# Nanobody substitutions against a bacterial thioredoxin domain-containing protein

Target sequence: MANTPSNMLPLGTKAPFFELPNPSQNNEIQSLEELKGEKGTLVVFMCNHCPFVLHIIDKLTELYEDYNEKGIEFIAINANDVEKYPADAPEKMIEFQIDRRFDFPYLYDESQAVAKAYDAACTPDFYFFDEKLDLIYRGQMDDSRPGNTKEITGEDLIIAFENLLAGEPQEESQRPSLGCNIKWK

Starting nanobody (VHH): QWQLVESGGGLVQAGGSLRLSCTASGRTFSHRTMGWYRQTAGNEREWVAFILRFGLTDYADSVKGRFTISRDNAKNTVYLQMNSLKPEDTAVYYCARTSFRNVKSGEGPYWGQGTPVTVSS

Here is the predicted structure of the unmutated complex.
């Protein structure tokens, strides 16, 4: 898999709107406005097969359990071309969600218009918004990568979450996420 | 703040039915994983049923085919329909908000007072 850094969308960008089907909920259309968190919203682009996603998904799920109670919602979006990558197809998204036991919404961006609007580049690619849907953090979850010896801590996301909850400014130094490139049509 | 209120328990004869309700206040009750649990005196709380945020349900073997979990998101309520009740189903019943990862371990962020169910022979 190619190592693709995220594009680092400018801070302060208003969250691009979306309405996307949720395969695990019978393809019900779910919107950003409907799903957003009371205090903050993490949007993550991910897919079912990417080793970088597989590396972090259990920790991401643990963070969700910890921070959803504090008013932070997570919304995952798969934008991959499923004709070329059938492992990422909507029915496989259901299987992945069941196998990895995560509760946050996992939406399907078939047209890739949402991924383009976010300037998303890789999986995982993280975008954290405040309650007004202004972008306050984008970048990596932590320094851990498949094949390095660094512990999967979630540190960079945890700092972003805690600063929001405490009313503190975000760190100036935000580092790109690294992952598999999004599979464009 | 989550507040969970169980109701609908009572005394019923074997073979009868009861419908338990769990109503929650606070954010995100609808669209959350919810579980029903039960406890007899001197024993650990045991898992009975769950309903995931996205609607998948499952049941403990001892209640499969007799109990049905459902939810009404508009009422912020989870139900447990208990049919063909047996004396062995006598317990205090609790609901909890939980996660897919933790639902069967019996860990939850909050347990209310519970609703007692007594099934007489």
């Amino acid at each position: 898999m190619a190592n693709t850094p995220s594009n680092m969308l400018p801070l302060g960008t208003k969250a691009p709107f979306f309405e996307l089907p949720n395969p695990s909920q019978n393809n019900e259309i779910q919107s950003l406005e409907e799903l957003k968190g009371e205090k903050g919203t993490l949007v993550v682009f991910m897919c079912n097969h990417c080793p970088f996603v597989l590396h972090i998904i259990d920790k991401l799920t643990e963070l969700y359990e910890d921070y959803n109670e504090k008013g932070i919602e997570f919304i995952a979006i798969n934008a991959n071309d499923v004709e070329k990558y059938p492992a990422d197809a909507p029915e496989k998204m259901i299987e992945f969600q069941i196998d990895r036991r995560f509760d946050f919404p996992y939406l399907y961006d078939e047209s890739q218009a949402v991924a383009k609007a976010y300037d998303a580049a890789c999986t995982p690619d993280f975008y954290f918004f405040d309650e007004k849907l202004d972008l306050i953090y984008r970048g990596q979850m932590d320094d851990s990568r498949p094949g390095n010896t660094k512990e999967i801590t979630g540190e960079d996301l945890i700092i972003a979450f805690e600063n929001l909850l405490a009313g503190e400014p975000q760190e100036e130094s935000q580092r790109p996420s690294l992952g598999c490139n999004i599979k464009w049509k | 703040q989550w507040q969970l209120v169980e109701s609908g328990g009572g005394l019923v004869q074997a073979g009868g039915s009861l419908r338990l309700s769990c109503t929650a206040s606070g954010r995100t009750f609808s669209h959350r994983t919810m579980g029903w649990y039960r406890q007899t005196a001197g024993n650990e709380r045991e898992w009975v049923a769950f309903i995931l945020r996205f609607g998948l349900t499952d049941y403990a073997d001892s209640v499969k085919g007799r109990f049905t979990i459902s939810r009404d998101n508009a009422k912020n309520t989870v139900y447990l329909q208990m049919n063909s009740l047996k004396p062995e189903d006598t317990a205090v019943y609790y609901c909890a908000r939980t996660s897919f990862r933790n639902v069967k371990s019996g860990e939850g962020p909050y347990w209310g007072q519970g609703t007692p169910v007594t099934v007489s022979s």

The site on this thioredoxin domain-containing protein combines acidic residues (E65, E69, E73, D103) with a patch formed by I98, R101 and F102. All three of the binder's CDR loops reach it. Numbering is sequential along each chain rather than by an antibody scheme, and both chains have an R101.

All structures and outcomes here are computed, with no experimental measurement behind them. Each candidate is compared with the incumbent, the best design so far.

## 1. S99T

What does S99T do in CDR3?

Predicted binding is stronger, and T99 is carried forward. Like serine, threonine hydrogen-bonds to target E65 and rests against it, while binder R53 gains contact with target D103. The added methyl group may steady the loop.

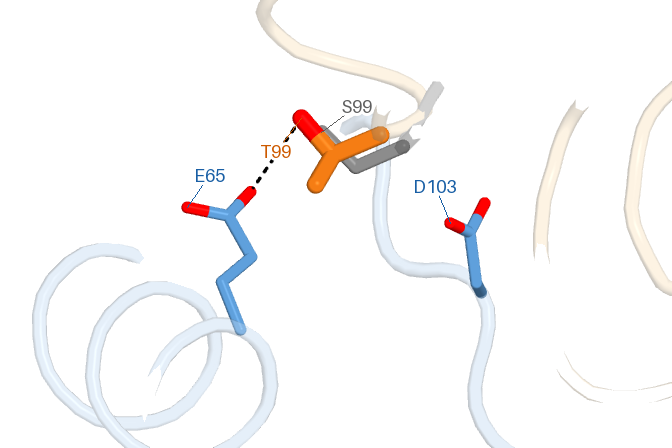
S99T near target E65 and D103, with the old side chain gray, the new one orange and target residues blue. In every panel, a dashed line is a polar contact in that particular model; some don't hold up in repeat predictions, and the text doesn't count them.

## 2. F100Y

How does F100Y, which adds a hydroxyl in CDR3, fare?

This candidate is a poorer predicted binder. Phenylalanine lies against target I98, R101 and F102. Tyrosine keeps those contacts, reaches D103 and makes a backbone hydrogen bond to target R101. Its hydroxyl may be costly to bury despite these additions.

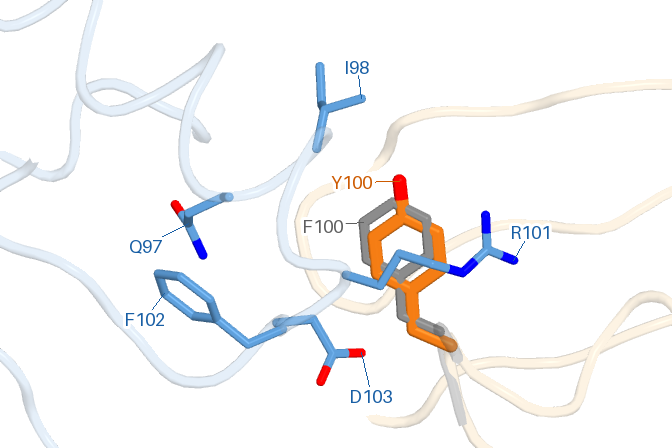
F100Y beside target I98, R101, F102 and D103.

## 3. F100E

What if F100E puts an acid there?

Predicted binding is far weaker. The ring's contacts with target I98, R101 and F102 give way to a complex that cannot be reliably modelled. A carboxylate is probably ill suited to nonpolar packing.

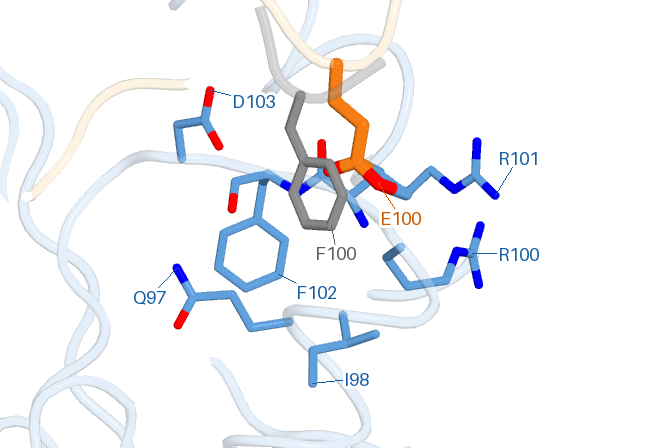
F100E with target I98, R101 and F102.

## 4. H31K

How does the calculation treat H31K in CDR1?

It is favored, and K31 joins T99 in the incumbent. Histidine has no consistent partner, whereas lysine forms a salt bridge with target E73. That longer, positive reach appears to outweigh the loss of binder T99's hydrogen bond to target E65.

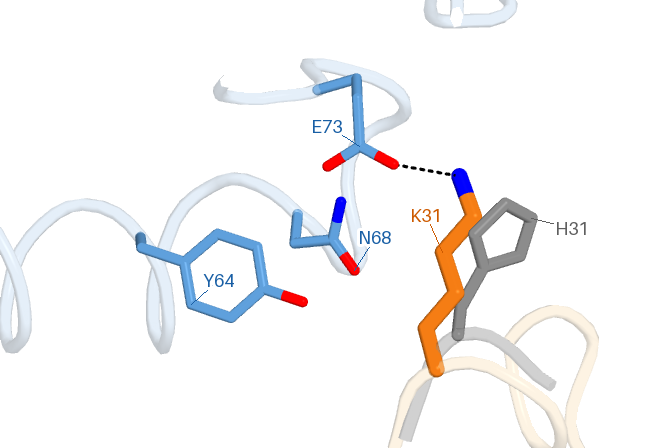
H31K near target Y64, N68 and E73.

## 5. R32Y

What about R32Y, next door?

The candidate is predicted to bind worse. Arginine lies along target E69 and forms a salt bridge with it, while tyrosine only grazes N68 and E69. Elsewhere, binder T99 and F100 gain hydrogen bonds, but F54 loses contact with target D103, and F100 with target F102. The rigid ring may shift how the binder sits.

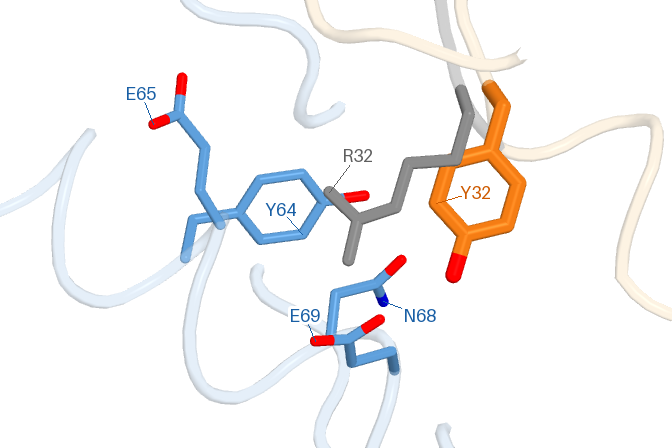
R32Y beside target N68 and E69.

## 6. F100A

What happens when F100A trims the side chain to a methyl group?

Predicted binding is greatly reduced, and no dependable binding arrangement emerges. Alanine presumably cannot cover target I98, R101 and F102 as phenylalanine does, suggesting that size matters as well as nonpolar character.

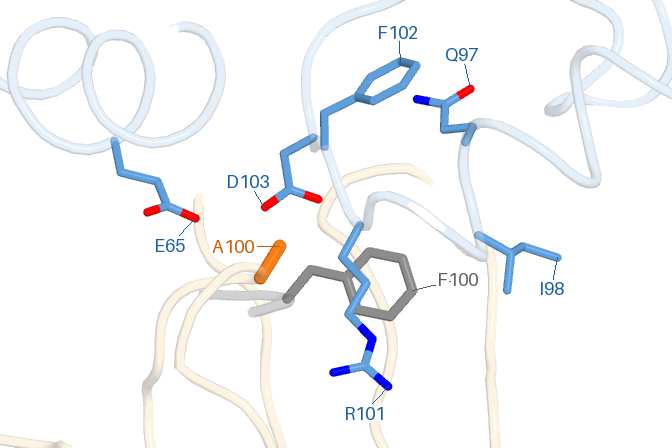
F100A with target I98, R101 and F102.

## 7. R53H

How does R53H in CDR2 compare with the incumbent?

It is a much poorer predicted binder. Arginine hydrogen-bonds to target Y64, pairs with E73 and leans on D103 and P105. With histidine, the binder's placement becomes uncertain. The short, mostly neutral ring probably cannot span those partners.

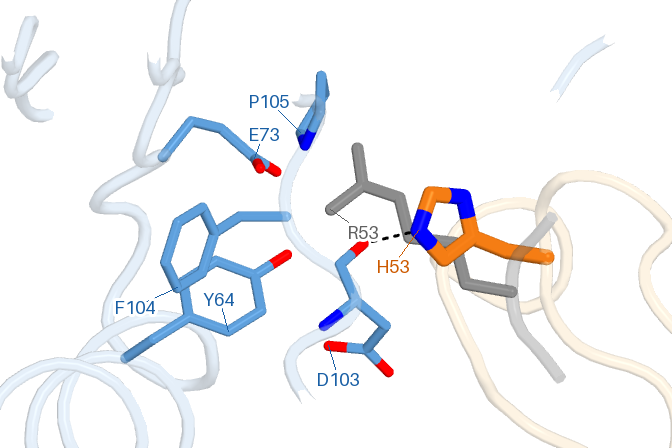
R53H among target Y64, E73, D103 and P105.

## 8. R101G

What follows from R101G in the binder's CDR3?

The calculation strongly disfavors it. The arginine stretches across target T61, E62, E65 and R101, forming a salt bridge with E65, whereas the glycine candidate has no trustworthy docked structure. Losing the side chain and loosening the backbone could both contribute.

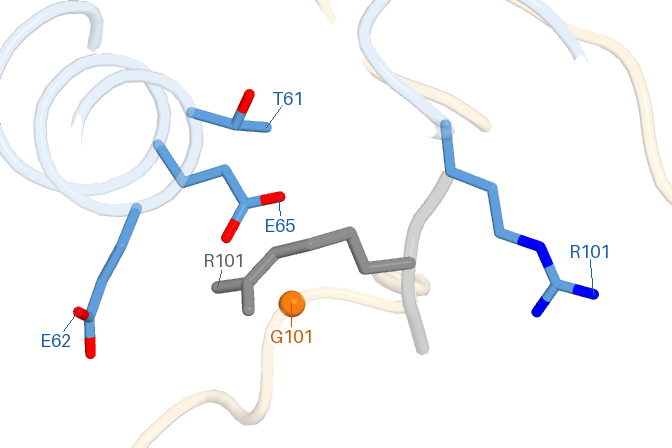
Binder R101G laid onto the incumbent's pose, with target T61, E62, E65 and R101.

## 9. F100Y

How does F100Y fare with K31 now present?

Predicted binding is again weaker. Tyrosine retains phenylalanine's contacts with target I98, R101 and F102, hydrogen-bonds to the backbone of I98, and makes a backbone hydrogen bond to target R101. These bonds may not repay the cost of stripping water from the hydroxyl.

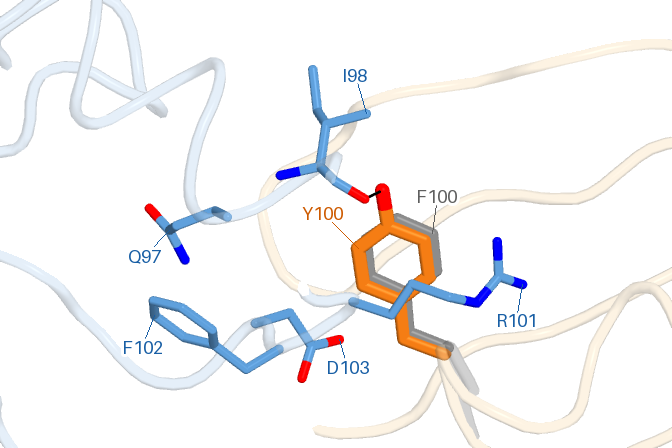
F100Y near target I98, R101 and F102.

## 10. T28K

What is the effect of T28K, another lysine in CDR1?

This candidate is predicted to bind far worse. Threonine has no lasting target contact. Lysine hydrogen-bonds to the backbone of target N68, while binder R32 stops resting against target E69. These small changes do not explain so large a drop.

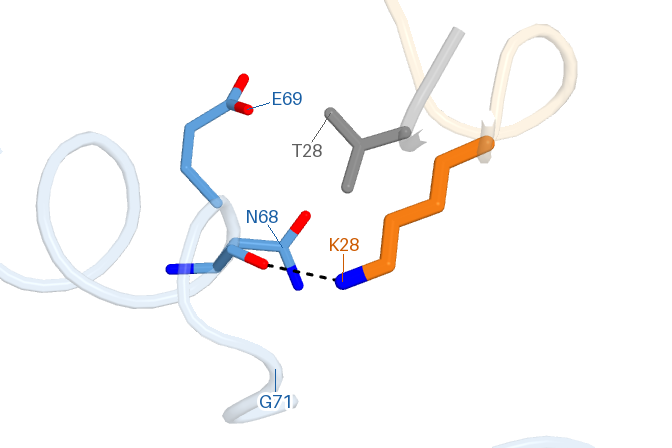
T28K with target N68, E69 and G71.

## 11. R101T

Where does the binder substitution R101T rank?

Predicted binding is much weaker. Arginine's contacts with target T61, E62, E65 and R101 are replaced by an unresolved binding mode. Since threonine fares like glycine, lost length and charge seem a likelier cause than added flexibility.

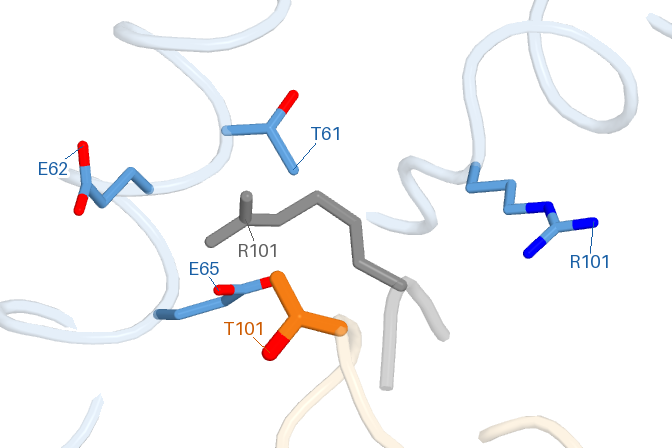
Binder R101T superimposed on the incumbent's pose, with target T61, E62, E65 and R101.

## 12. F54I

What does F54I, an aromatic-to-aliphatic substitution in CDR2, do?

It makes a far poorer predicted binder. Phenylalanine touches target S24, Q25, Q97 and D103, while isoleucine keeps only S24 and picks up I98. Binder R32 also loses its salt bridge to target E69. A flat ring may cover this largely polar surface better than a branched chain.

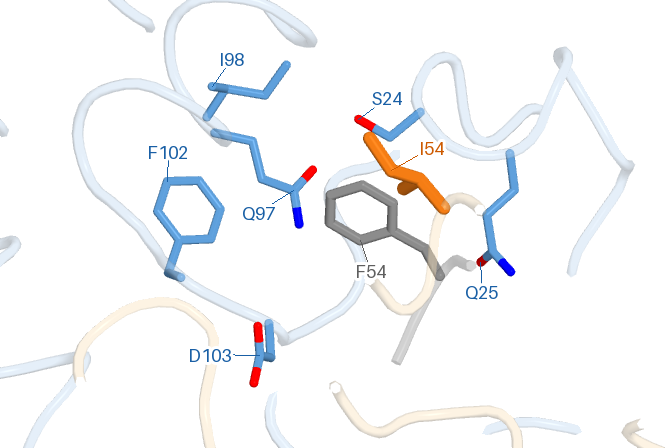
F54I among target S24, Q25, Q97, I98 and D103.

## 13. R32Q

What happens when R32Q removes a charge from CDR1?

Predicted binding is essentially unchanged, and the incumbent keeps R32. Glutamine gives up the packing and salt bridge with target E69 and merely brushes N68. That bridge therefore seems dispensable, which points to tyrosine's shape as the trouble in R32Y.

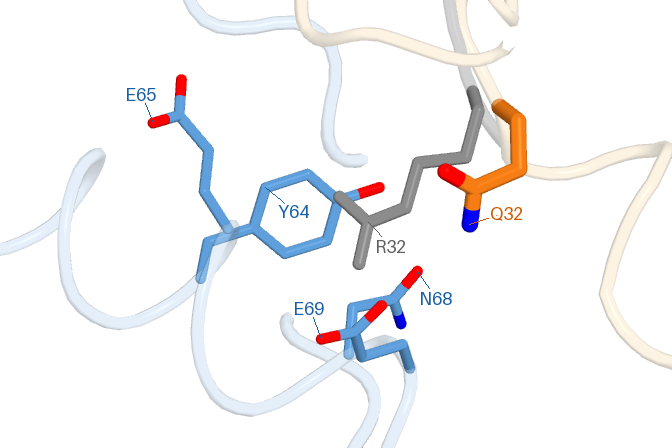
R32Q beside target N68 and E69.

## 14. F100D

How does the F100D candidate do?

It is heavily disfavored by the calculation, which finds no convincing placement for it. Aspartate is both short and charged, so it probably cannot replace the ring against target I98, R101 and F102, even with that arginine nearby.

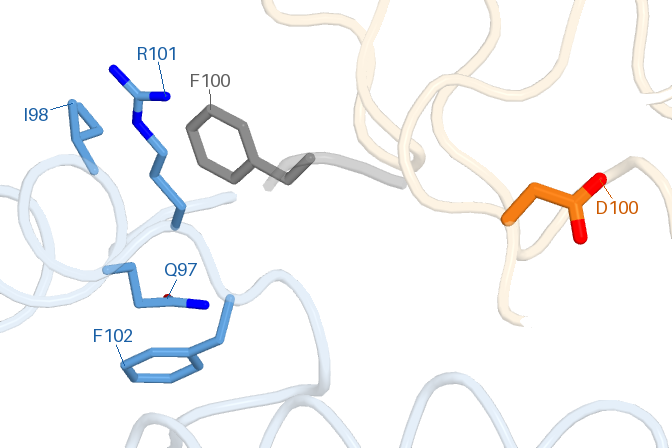
F100D overlaid on the incumbent's pose, with target Q97, I98, R101 and F102.

## 15. R53E

What does the charge reversal R53E bring?

Predicted binding is reduced. Of arginine's interactions with target Y64, E73, D103 and P105, only packing against D103 remains, and glutamate sits near the like charges of E73 and D103. Binder K31 loses its bridge to target E73, binder R32 moves from target E69 to Y64 and E73, and binder R97 gains a hydrogen bond to target N68. R32 may partly stand in for the missing arginine, which could explain a milder penalty than with histidine.

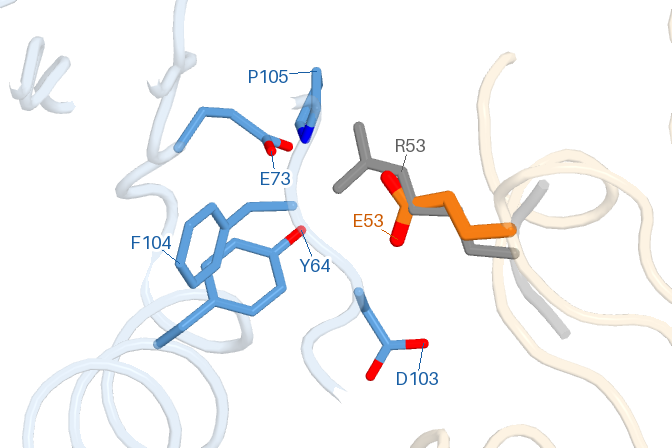
R53E among target Y64, E73, D103 and P105.

## 16. K104Y

What comes of K104Y in CDR3?

Predicted binding is improved, and Y104 enters the incumbent. Lysine makes no stable contact, whereas tyrosine settles against target R101. Binder R32 loses its salt bridge to target E69. An aromatic face plausibly suits the target's arginine better than another positive charge does.

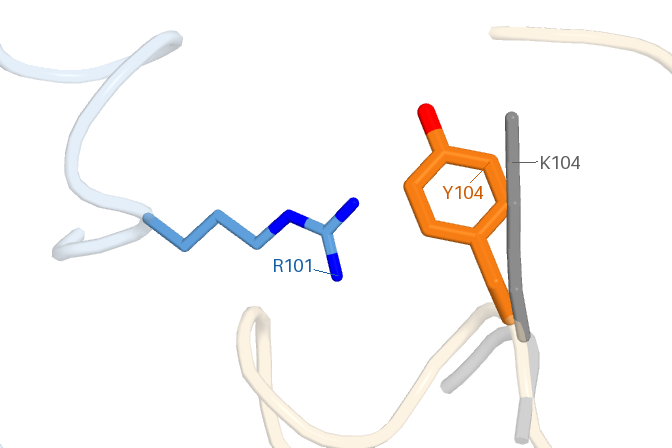
K104Y beside target R101.

## 17. F54L

How does leucine compare in F54L?

The candidate is predicted to bind much worse. In this incumbent, phenylalanine meets target S24, Q25 and D103. Leucine touches Q97 and D103 but loses S24 and Q25. As with isoleucine, hydrophobicity without the ring's breadth appears insufficient.

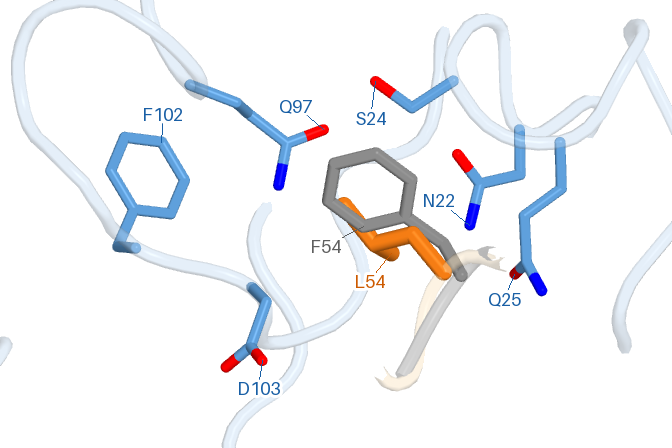
F54L with target S24, Q25, Q97 and D103.

## Which design comes out best?

The H31K/S99T/K104Y design does. It is a far better predicted binder than the start, with a confidently modelled interface.

Final sequence: QWQLVESGGGLVQAGGSLRLSCTASGRTFSKRTMGWYRQTAGNEREWVAFILRFGLTDYADSVKGRFTISRDNAKNTVYLQMNSLKPEDTAVYYCARTTFRNVYSGEGPYWGQGTPVTVSS

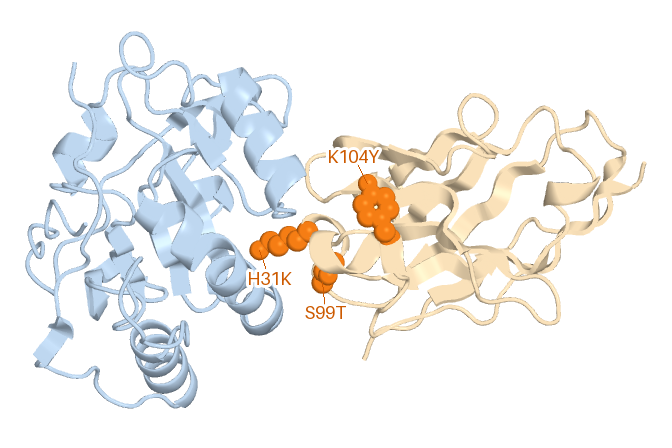
The final complex, with the target pale blue, the binder pale orange and the H31K/S99T/K104Y side chains as orange spheres.

## What does this target want from a binder?

The predictions favor long, positive side chains facing its acids: binder R53 and K31 at target E73, and binder R101 at target E65. Both arginines also lie against neighboring residues, so their reach probably matters alongside their charge.

They also favor aromatic rings: binder F100 on target I98, R101 and F102, binder F54 on target S24, Q25 and D103, and binder Y104 on target R101. Threonine is preferred to serine at binder position 99, and position 32 accepts glutamine as well as arginine.

The calculation argues against small, acidic or hydroxyl-bearing residues at binder position 100, branched aliphatics at 54, histidine or glutamate at 53, short residues at 101, tyrosine at 32 and lysine at 28. An extra hydrogen bond alone is no assurance of stronger predicted binding.